Side-chain edits in a minibinder for a nitroreductase family protein

A lysine on a loop of the target, a nitroreductase family protein, meets both aromatic and acidic side chains of the starting design, a 66-residue minibinder. Every structure and every statement about binding here is a computed prediction, with nothing measured.

Target sequence: MNVKEAIKQRRAFRSLDSKPLSKEEINQLETAVQLAPSCFNNQPWRYVFVTDEEKRKEMKNVLSKGNEWAYHASTYVAVCARKDDDCVIYDREYYLFDTGLATGFLLLQATELGFVAHPIAGYSPKKTRKVLGIPEDMQVIALVIIGKHKEPIRSDISEKQKKAESKRPERKSIEDIVNYDMYE

Starting binder: NREEKMVDRYIDSLMRYLKNPLEFSPEYKEDYRELLEDWLEDYMQFYGLDMSKLDYYKEKLKEAMQ

Modelled complex:
């Protein structure tokens, strides 16, 4: 699978099986985030891969109501950074930009390996830090839910979530998001 | 003041998130209060806001959720 194919295929599915990632697959995910660029090569991102069965069970307690579909994760990945570990140039705080860039590499590498990687916002950062031993001064920017796409769609997700599985979300037109020479 | 305006805008954004039917159902409204209080606390902590006002802003969040 080349980069273009991975970008086209990447989906945030909710119907998942908990097939474990192999050691080799995890190594490839780790290499993907390691190789992302950053401002002054600061590499501010920190990841916690949650693979242990008992820890994965504890993660259920940090997820919001409505994210029960994520209980089927093979792996949770906590996406962490500190603002001051990266460039702060006036109002440009690069730690979010650079961590998002590295996480994008993670999503594409997971797609190439045949896994779904689905970033979510619906969790308690406070509880996540406690469960995973993350320093209190480190933000948990996102959780990434990793698992195999399960077909047919699982019966234990909401009807609205089932509907969302069948269609790629609408994309804004290129004209709305891309400008040439001047911002219009 | 400027800090209060920042928190008011953040609470407004939280209220918009609650309208997403893929992520939020009205039947879990009380469950979401605790989550959004955690998010509010995180926001204030990481933006260096006055943490002594946390309970004041939690009350504003509770009123906005009504």
């Amino acid at each position: 699978m080349n980069v273009k194919e991975a970008i086209k295929q990447r989906r945030a599915f909710r119907s998942l099986d908990s097939k474990p990632l192999s050691k080799e697959e995890i190594n490839q995910l780790e290499t993907a985030v390691q190789l992302a660029p950053s401002c002054f090569n600061n590499q501010p991102w920190r990841y916690v891969f949650v693979t242990d069965e008992e820890k994965r069970k504890e993660m259920k307690n940090v997820l919001s109501k409505g994210n029960e579909w994520a209980y089927h994760a093979s792996t949770y990945v906590a996406v962490c950074a500190r603002k001051d570990d990266d460039c702060v140039i006036y109002d440009r705080e690069y730690y979010l930009f650079d961590t998002g860039l590295a996480t994008g590499f993670l999503l594409l590498q997971a797609t190439e390996l045949g896994f779904v990687a689905h970033p979510i916002a619906g969790y308690s950062p406070k509880k996540t830090r406690k469960v995973l031993g993350i320093p209190e001064d480190m933000q948990v920017i996102a959780l990434v839910i990793i698992g195999k796409h399960k077909e047919p769609i699982r019966s234990d997700i909401s009807e609205k979530q089932k509907k969302a599985e069948s269609k790629r979300p609408e994309r804004k037109s290129i004209e709305d998001i891309v400008n040439y020479d001047m911002y219009e | 003041n400027r800090e209060e305006k920042m928190v008011d805008r953040y609470i407004d954004s939280l209220m918009r998130y609650l309208k997403n039917p893929l992520e939020f159902s009205p039947e879990y409204k009380e469950d979401y209060r605790e989550l959004l209080e955690d998010w509010l606390e995180d926001y204030m902590q990481f933006y260096g806001l006055d943490m002594s006002k946390l309970d004041y802003y939690k009350e504003k969040l509770k009123e906005a959720m009504q």

That lysine is the target's Lys65, contacted by the binder's Tyr28, Asp31 and Tyr32. The binder's second helix continues along the target's Ala121 to Arg129 and ends by Glu136 to Gln139, while its first helix reaches the target's Arg14 and Lys160 to Ala164. All edits are in the binder. Each mutant is built on and compared with the baseline, the best design so far.

The first mutant takes Asp31 to Glu and Asp38 to Asn, and predicted affinity decreases. Both second-helix positions keep their partners: Glu31 lies against the target's Lys65, and Asn38 hydrogen-bonds to its Ser124. The contacts leave the loss unexplained, though removing a negative charge near the target's lysines may contribute.

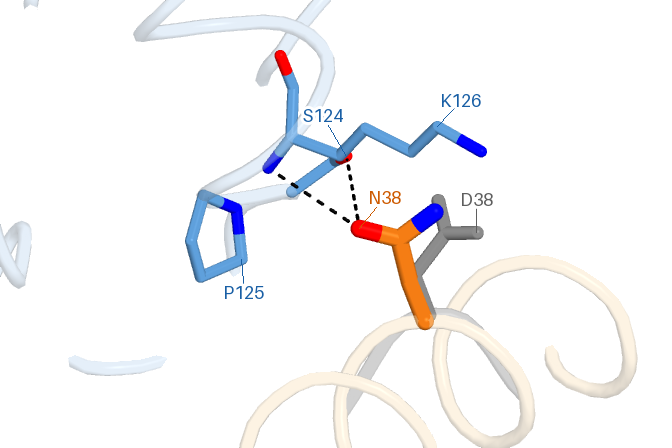
Asp38 to Asn by the target's Ser124, Pro125 and Lys126, with the old side chain gray, the new one orange and target residues blue. In every panel, a dashed line is a polar contact in that particular model; the text goes by what most predictions agree on, which may be fewer bonds.

Glu41 to Trp with Gln45 to Arg gives a predicted gain. Position 41 trades a salt bridge with the target's Lys126 for contact between its ring and that lysine, whose long hydrocarbon stem can suit an aromatic face. Arg45 keeps the hydrogen bond to the target's Glu136 backbone, despite lying near the like-charged Arg129. The binder's Trp39 loses contact with the target's Pro125. Neither edit can be credited alone, and both enter the baseline.

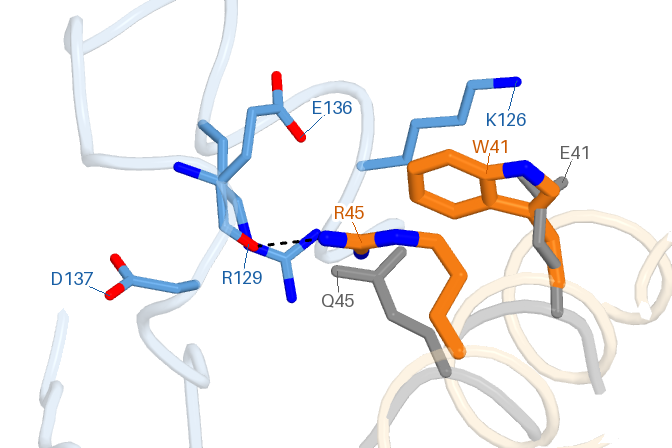
Gln45 to Arg and Glu41 to Trp by the target's Lys126, Arg129 and Glu136.

With Tyr28 to Asp, Trp39 to Val and Asp42 to Glu, predicted affinity decreases sharply, and the binder has no reliable placement. Tyr28 had rested on the target's Lys65, Trp39 had touched its Ala121 and hydrogen-bonded to its Tyr123 backbone, and Asp42 had paired with its Arg129. Valine lacks both the bulk and the ring NH of tryptophan, one plausible cause among several.

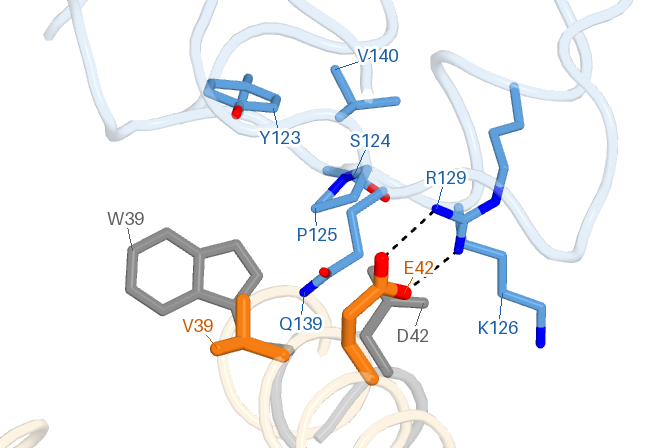
Asp42 to Glu and Trp39 to Val by the target's Tyr123, Pro125 and Arg129.

Leu22 to Asp, Asp42 to Gln and Phe46 to Tyr bring a large predicted loss, again without a dependable pose. Leu22 had nestled among the target's Arg14, Lys160, Gln161 and Ala164, and Phe46 against its Arg129 and Asp137 to Gln139. These nonpolar contacts may tolerate added polarity poorly, and neutral glutamine cannot make the salt bridge to Arg129.

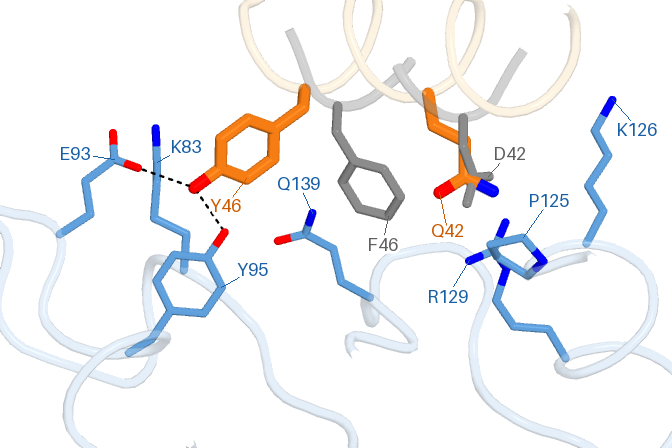
Phe46 to Tyr and Asp42 to Gln near the target's Tyr95, Arg129 and Gln139.

The next mutant carries Leu22 to Phe, Glu23 to Arg and Tyr32 to Pro. Predicted affinity decreases steeply. None of the new residues holds a contact, so Leu22's patch is vacated and Tyr32's hydrogen bond to the target's Lys65 backbone disappears. The binder's Asp31 also leaves that lysine. Proline may well distort the second helix.

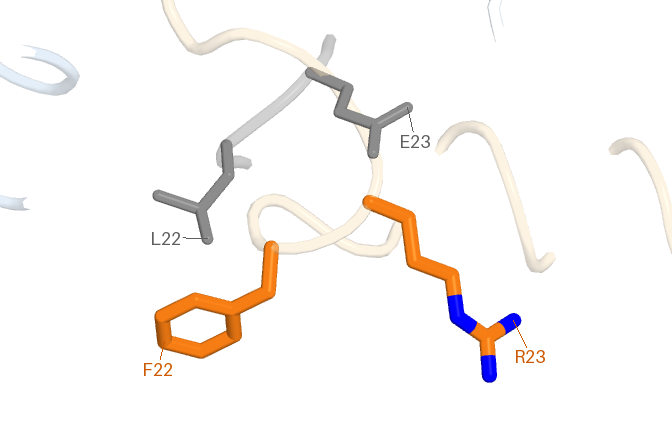
Leu22 to Phe and Glu23 to Arg, with the old binder laid onto the new pose and no target residue close enough to draw.

Leu35 to Val together with Asp38 to Glu lowers predicted affinity. Leucine had sat against the target's Tyr123 and Ser124, whereas the shorter valine only grazes its Ser64 and Tyr123. Glu38 retains the hydrogen bond to Ser124 but loses aspartate's close fit against that serine and Lys126. Both positions seem sensitive to length.

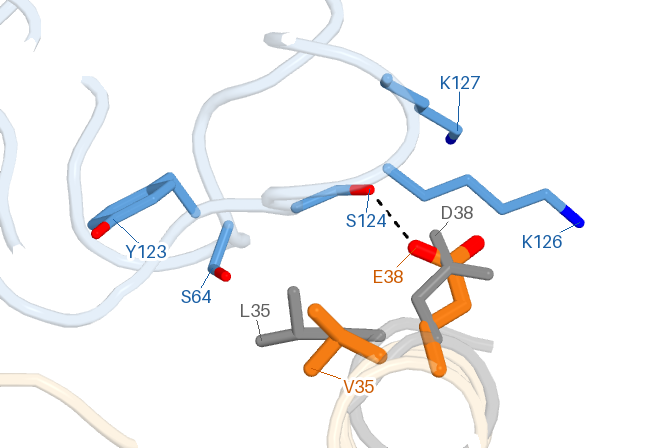
Asp38 to Glu and Leu35 to Val by the target's Ser64, Tyr123, Ser124 and Lys126.

For Phe24 to Trp and Tyr32 to Trp, predicted affinity increases. Trp32 preserves the hydrogen bond to the target's Lys65 backbone, and its ring now rests on Ser64 instead of the lysine. Position 24, in the first helix, has no lasting target contact before or after. The contacts thus point toward Trp32 without isolating it. Both tryptophans are carried forward.

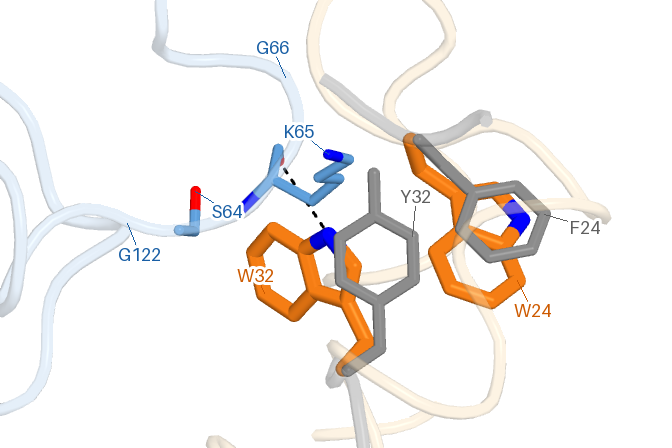
Tyr32 to Trp and Phe24 to Trp, with the target's Ser64, Lys65 and Gly66.

Combining Ser25 to Asp, Arg33 to Lys and Leu35 to Ile produces a predicted loss. Ile35 meets the target's Ser64, Tyr123 and Ser124 just as leucine did. Asp25, in the binder's loop, brushes the target's Lys160, and position 33 stays out of contact. The binder's Glu34 even gains a salt bridge with the target's Lys127, so the contacts offer no explanation.

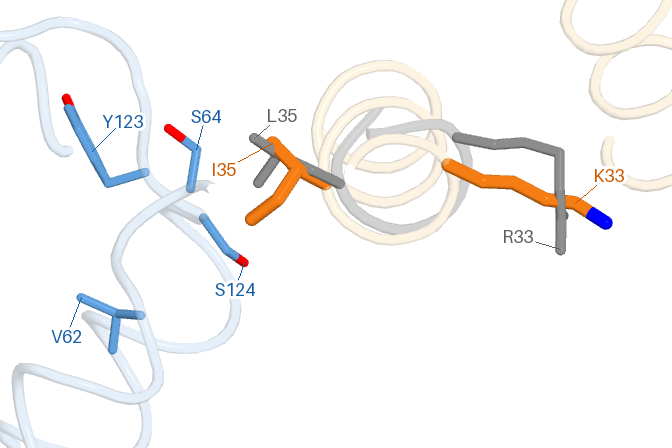
Leu35 to Ile and Arg33 to Lys, with the target's Ser64, Tyr123 and Ser124.

Predicted affinity decreases with Glu23 to Met and Leu35 to Phe. Met23 settles against the target's Gly66 and Asn67, and Phe35 extends leucine's reach to its Val62 and Leu63. However, the binder's Trp32 loses its hydrogen bond to the target's Lys65 backbone. The phenyl ring may crowd its neighbours, and broader contact here brings no net benefit.

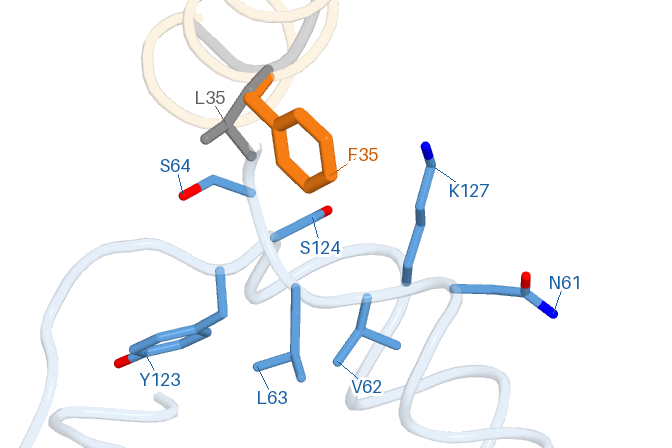
Leu35 to Phe by the target's Val62, Leu63, Ser64 and Tyr123.

Tyr17 to Ile, Trp32 to Leu and Leu35 to Val cause a large predicted loss, and the model cannot place the binder with confidence. The old residues had covered the target's Ala121, Ser64, Tyr123 and Ser124. Every replacement is smaller, and leucine cannot donate Trp32's hydrogen bond, so the centre of the interface is probably underfilled.

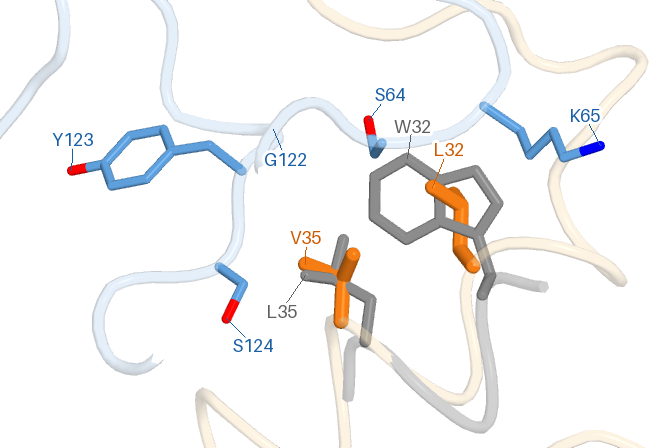
Leu35 to Val and Trp32 to Leu by the target's Ser64, Lys65 and Tyr123.

Changing Tyr28 to Phe and Asp31 to Asn reduces predicted affinity greatly. Both residues still touch the target's Lys65, and Phe28 adds Gly66, while the binder's Tyr17 leaves the target's Ala121. Losing a hydroxyl and a negative charge beside the lysine could matter, but the contacts hardly account for so large an effect.

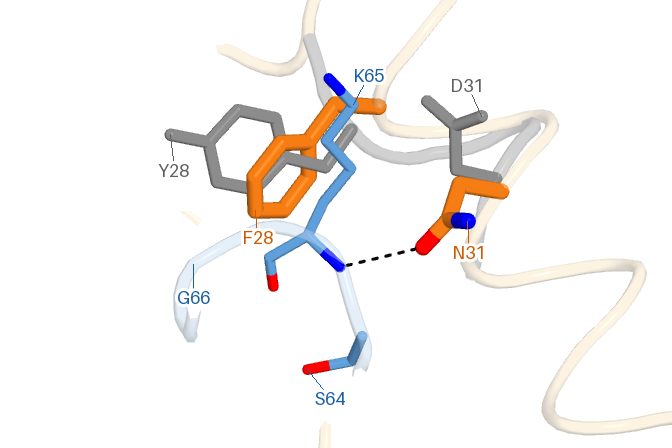
Tyr28 to Phe and Asp31 to Asn by the target's Lys65 and Gly66.

A large predicted loss follows Asp31 to Trp with Asp42 to Asn, and the pose becomes uncertain. The edits remove acids beside the target's Lys65 and Arg129. Asparagine has aspartate's shape without its charge, so the Arg129 salt bridge may be what is missed, although the bulk of Trp31 could equally be responsible.

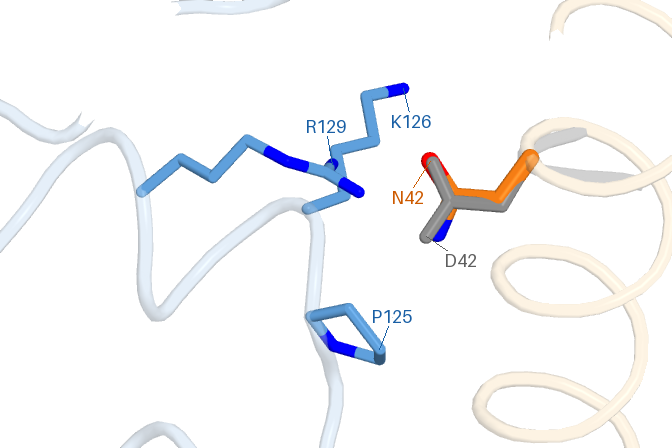
Asp42 to Asn by the target's Pro125, Lys126 and Arg129, with the mutant laid onto the earlier pose.

When Leu35 goes to Ile and Phe46 to Tyr, predicted affinity decreases. Ile35 keeps leucine's partners. Tyr46 hydrogen-bonds to the target's Tyr95 and stays on Gln139, but gives up Arg129, Asp137 and Met138. The new bond apparently fails to repay the packing that phenylalanine provided.

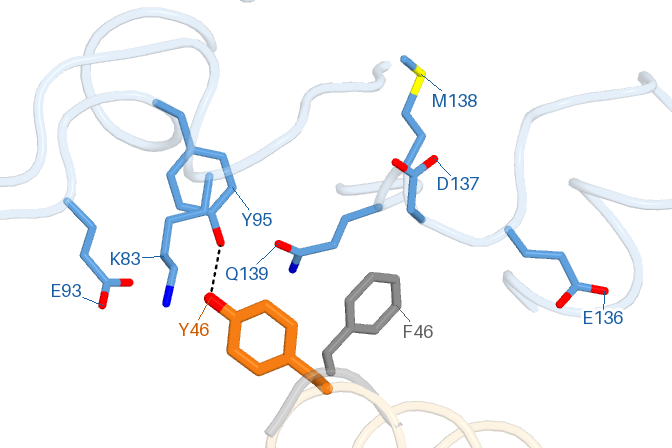
Phe46 to Tyr by the target's Tyr95, Asp137, Met138 and Gln139.

Tyr17 to Ala, Asp38 to Glu and Phe46 to Leu make for a predicted loss. Ala17 falls short of the target's Ala121, and Glu38 again keeps only the Ser124 hydrogen bond. Leu46 touches the target's Asp137 and Gln139 but misses Arg129 and Met138. Packing thins at each position, so the cost may be shared.

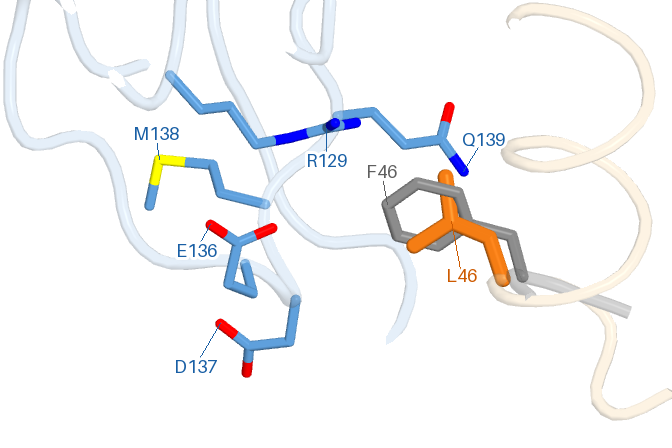
Phe46 to Leu by the target's Arg129, Asp137, Met138 and Gln139.

With Trp32 to Gln and Trp41 back to Glu, predicted affinity falls a long way. Gln32 still hydrogen-bonds to the target's Lys65 backbone but leaves Ser64, and Glu41 restores the salt bridge to its Lys126. The binder's Tyr17, Leu35 and Asp38 also lose contacts. Polar bonds alone seem a poor substitute for the surface of these rings.

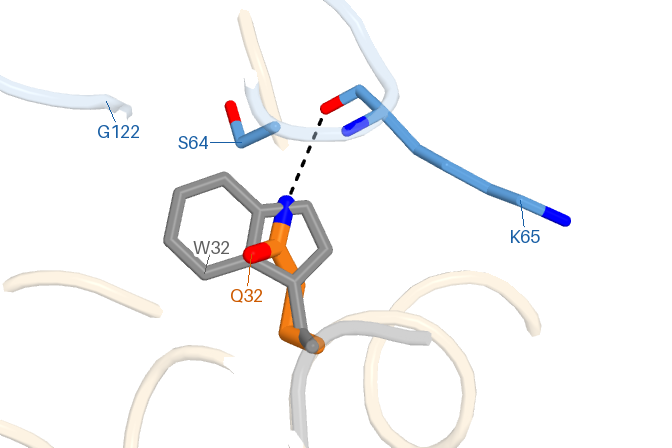
Trp32 to Gln by the target's Ser64, Lys65 and Gly122.

Asp8 to Asn, Pro21 to Ser and Leu35 to Ile yield a predicted gain. Neither Asn8 nor Ser21 holds a target contact, and Ile35 keeps the same partners. Elsewhere, the binder's Trp24 now lies against the target's Arg14 and Lys160, and its Glu23 forms a backbone hydrogen bond with Lys160, although Trp32 loses its bond to the target's Lys65. Removing proline may let the end of the first helix resettle. Ile35 also appeared in losing mutants, so its own value is unclear. All three edits join the baseline.

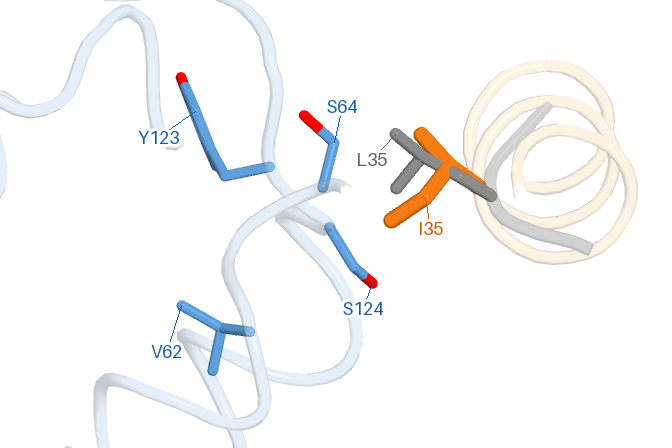
Leu35 to Ile by the target's Val62, Ser64, Tyr123 and Ser124.

Trp24 to Glu plus Asp38 to Tyr gives a large predicted loss. Glu24 forms a salt bridge with the target's Arg14 but abandons the ring's contacts with Lys160, Gln161 and Ala164. Tyr38 lies along the target's Ser124, Lys126 and Lys127 without aspartate's charge or hydrogen bond. Either exchange could be costly.

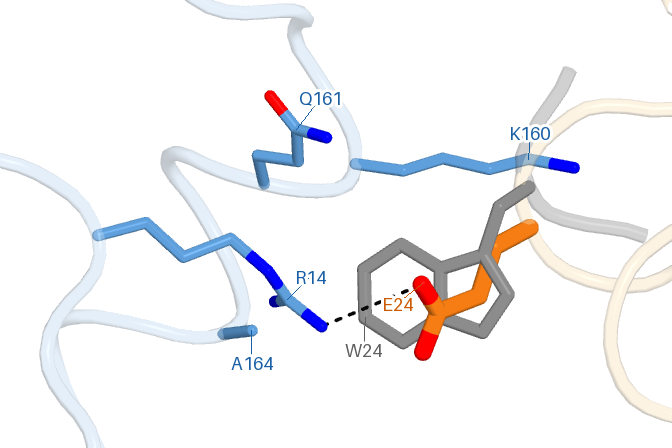
Trp24 to Glu by the target's Arg14, Lys160, Gln161 and Ala164.

Predicted affinity decreases heavily for Trp24 to Phe, Glu34 to Lys and Asp38 to Arg, with no trustworthy pose. Glu34 had paired with the target's Lys127, and Asp38 had sat by its Ser124 and Lys126. Positive charges there would probably repel those lysines, and the smaller ring at 24 may cover its patch less fully.

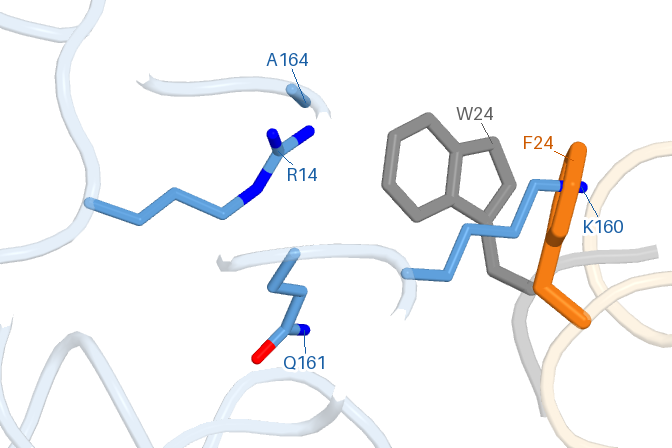
Trp24 to Phe by the target's Arg14, Lys160, Gln161 and Ala164, with the mutant laid onto the earlier pose.

The best design overall carries Asn8, Ser21, Trp24, Trp32, Ile35, Trp41 and Arg45. Its interface is confidently modelled, with a large predicted gain over the start.

Final binder: NREEKMVNRYIDSLMRYLKNSLEWSPEYKEDWREILEDWLWDYMRFYGLDMSKLDYYKEKLKEAMQ

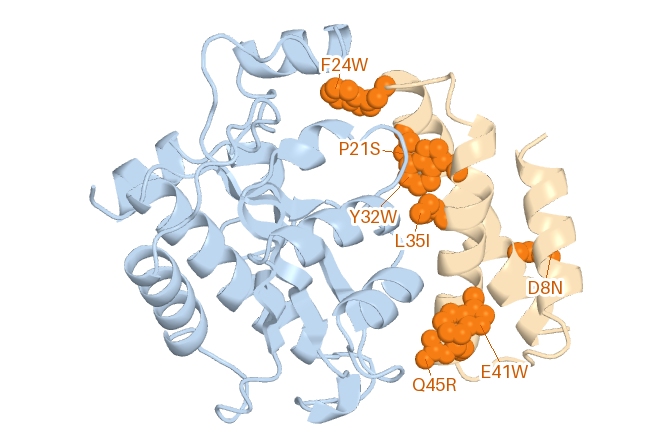
The final complex, with the target pale blue, the binder pale orange and the changed side chains as orange spheres.

Because edits came in groups, preferences at single positions remain inferences. The predictions favor large aromatics along this target: Trp24 between its Arg14 and Lys160, Trp32 on Ser64, Trp39 by Ala121 and the Tyr123 backbone, Trp41 on Lys126, and Phe46 against Arg129 and Asp137 to Gln139. They also favor keeping the binder's Tyr17 by the target's Ala121 and Tyr28 by Lys65, with leucine or isoleucine at 35.

Among the rings, the predictions favor acids facing the target's positive charges: Asp31 by Lys65, Glu34 by Lys127, Asp38 by Ser124 and Lys126, and Asp42 by Arg129. Position 45 can reach the target's Glu136 backbone with glutamine or arginine. The changes to avoid, by these predictions, are shrinking the rings or trading them for polar side chains, neutralizing, lengthening or reversing those acids, and putting proline inside the second helix.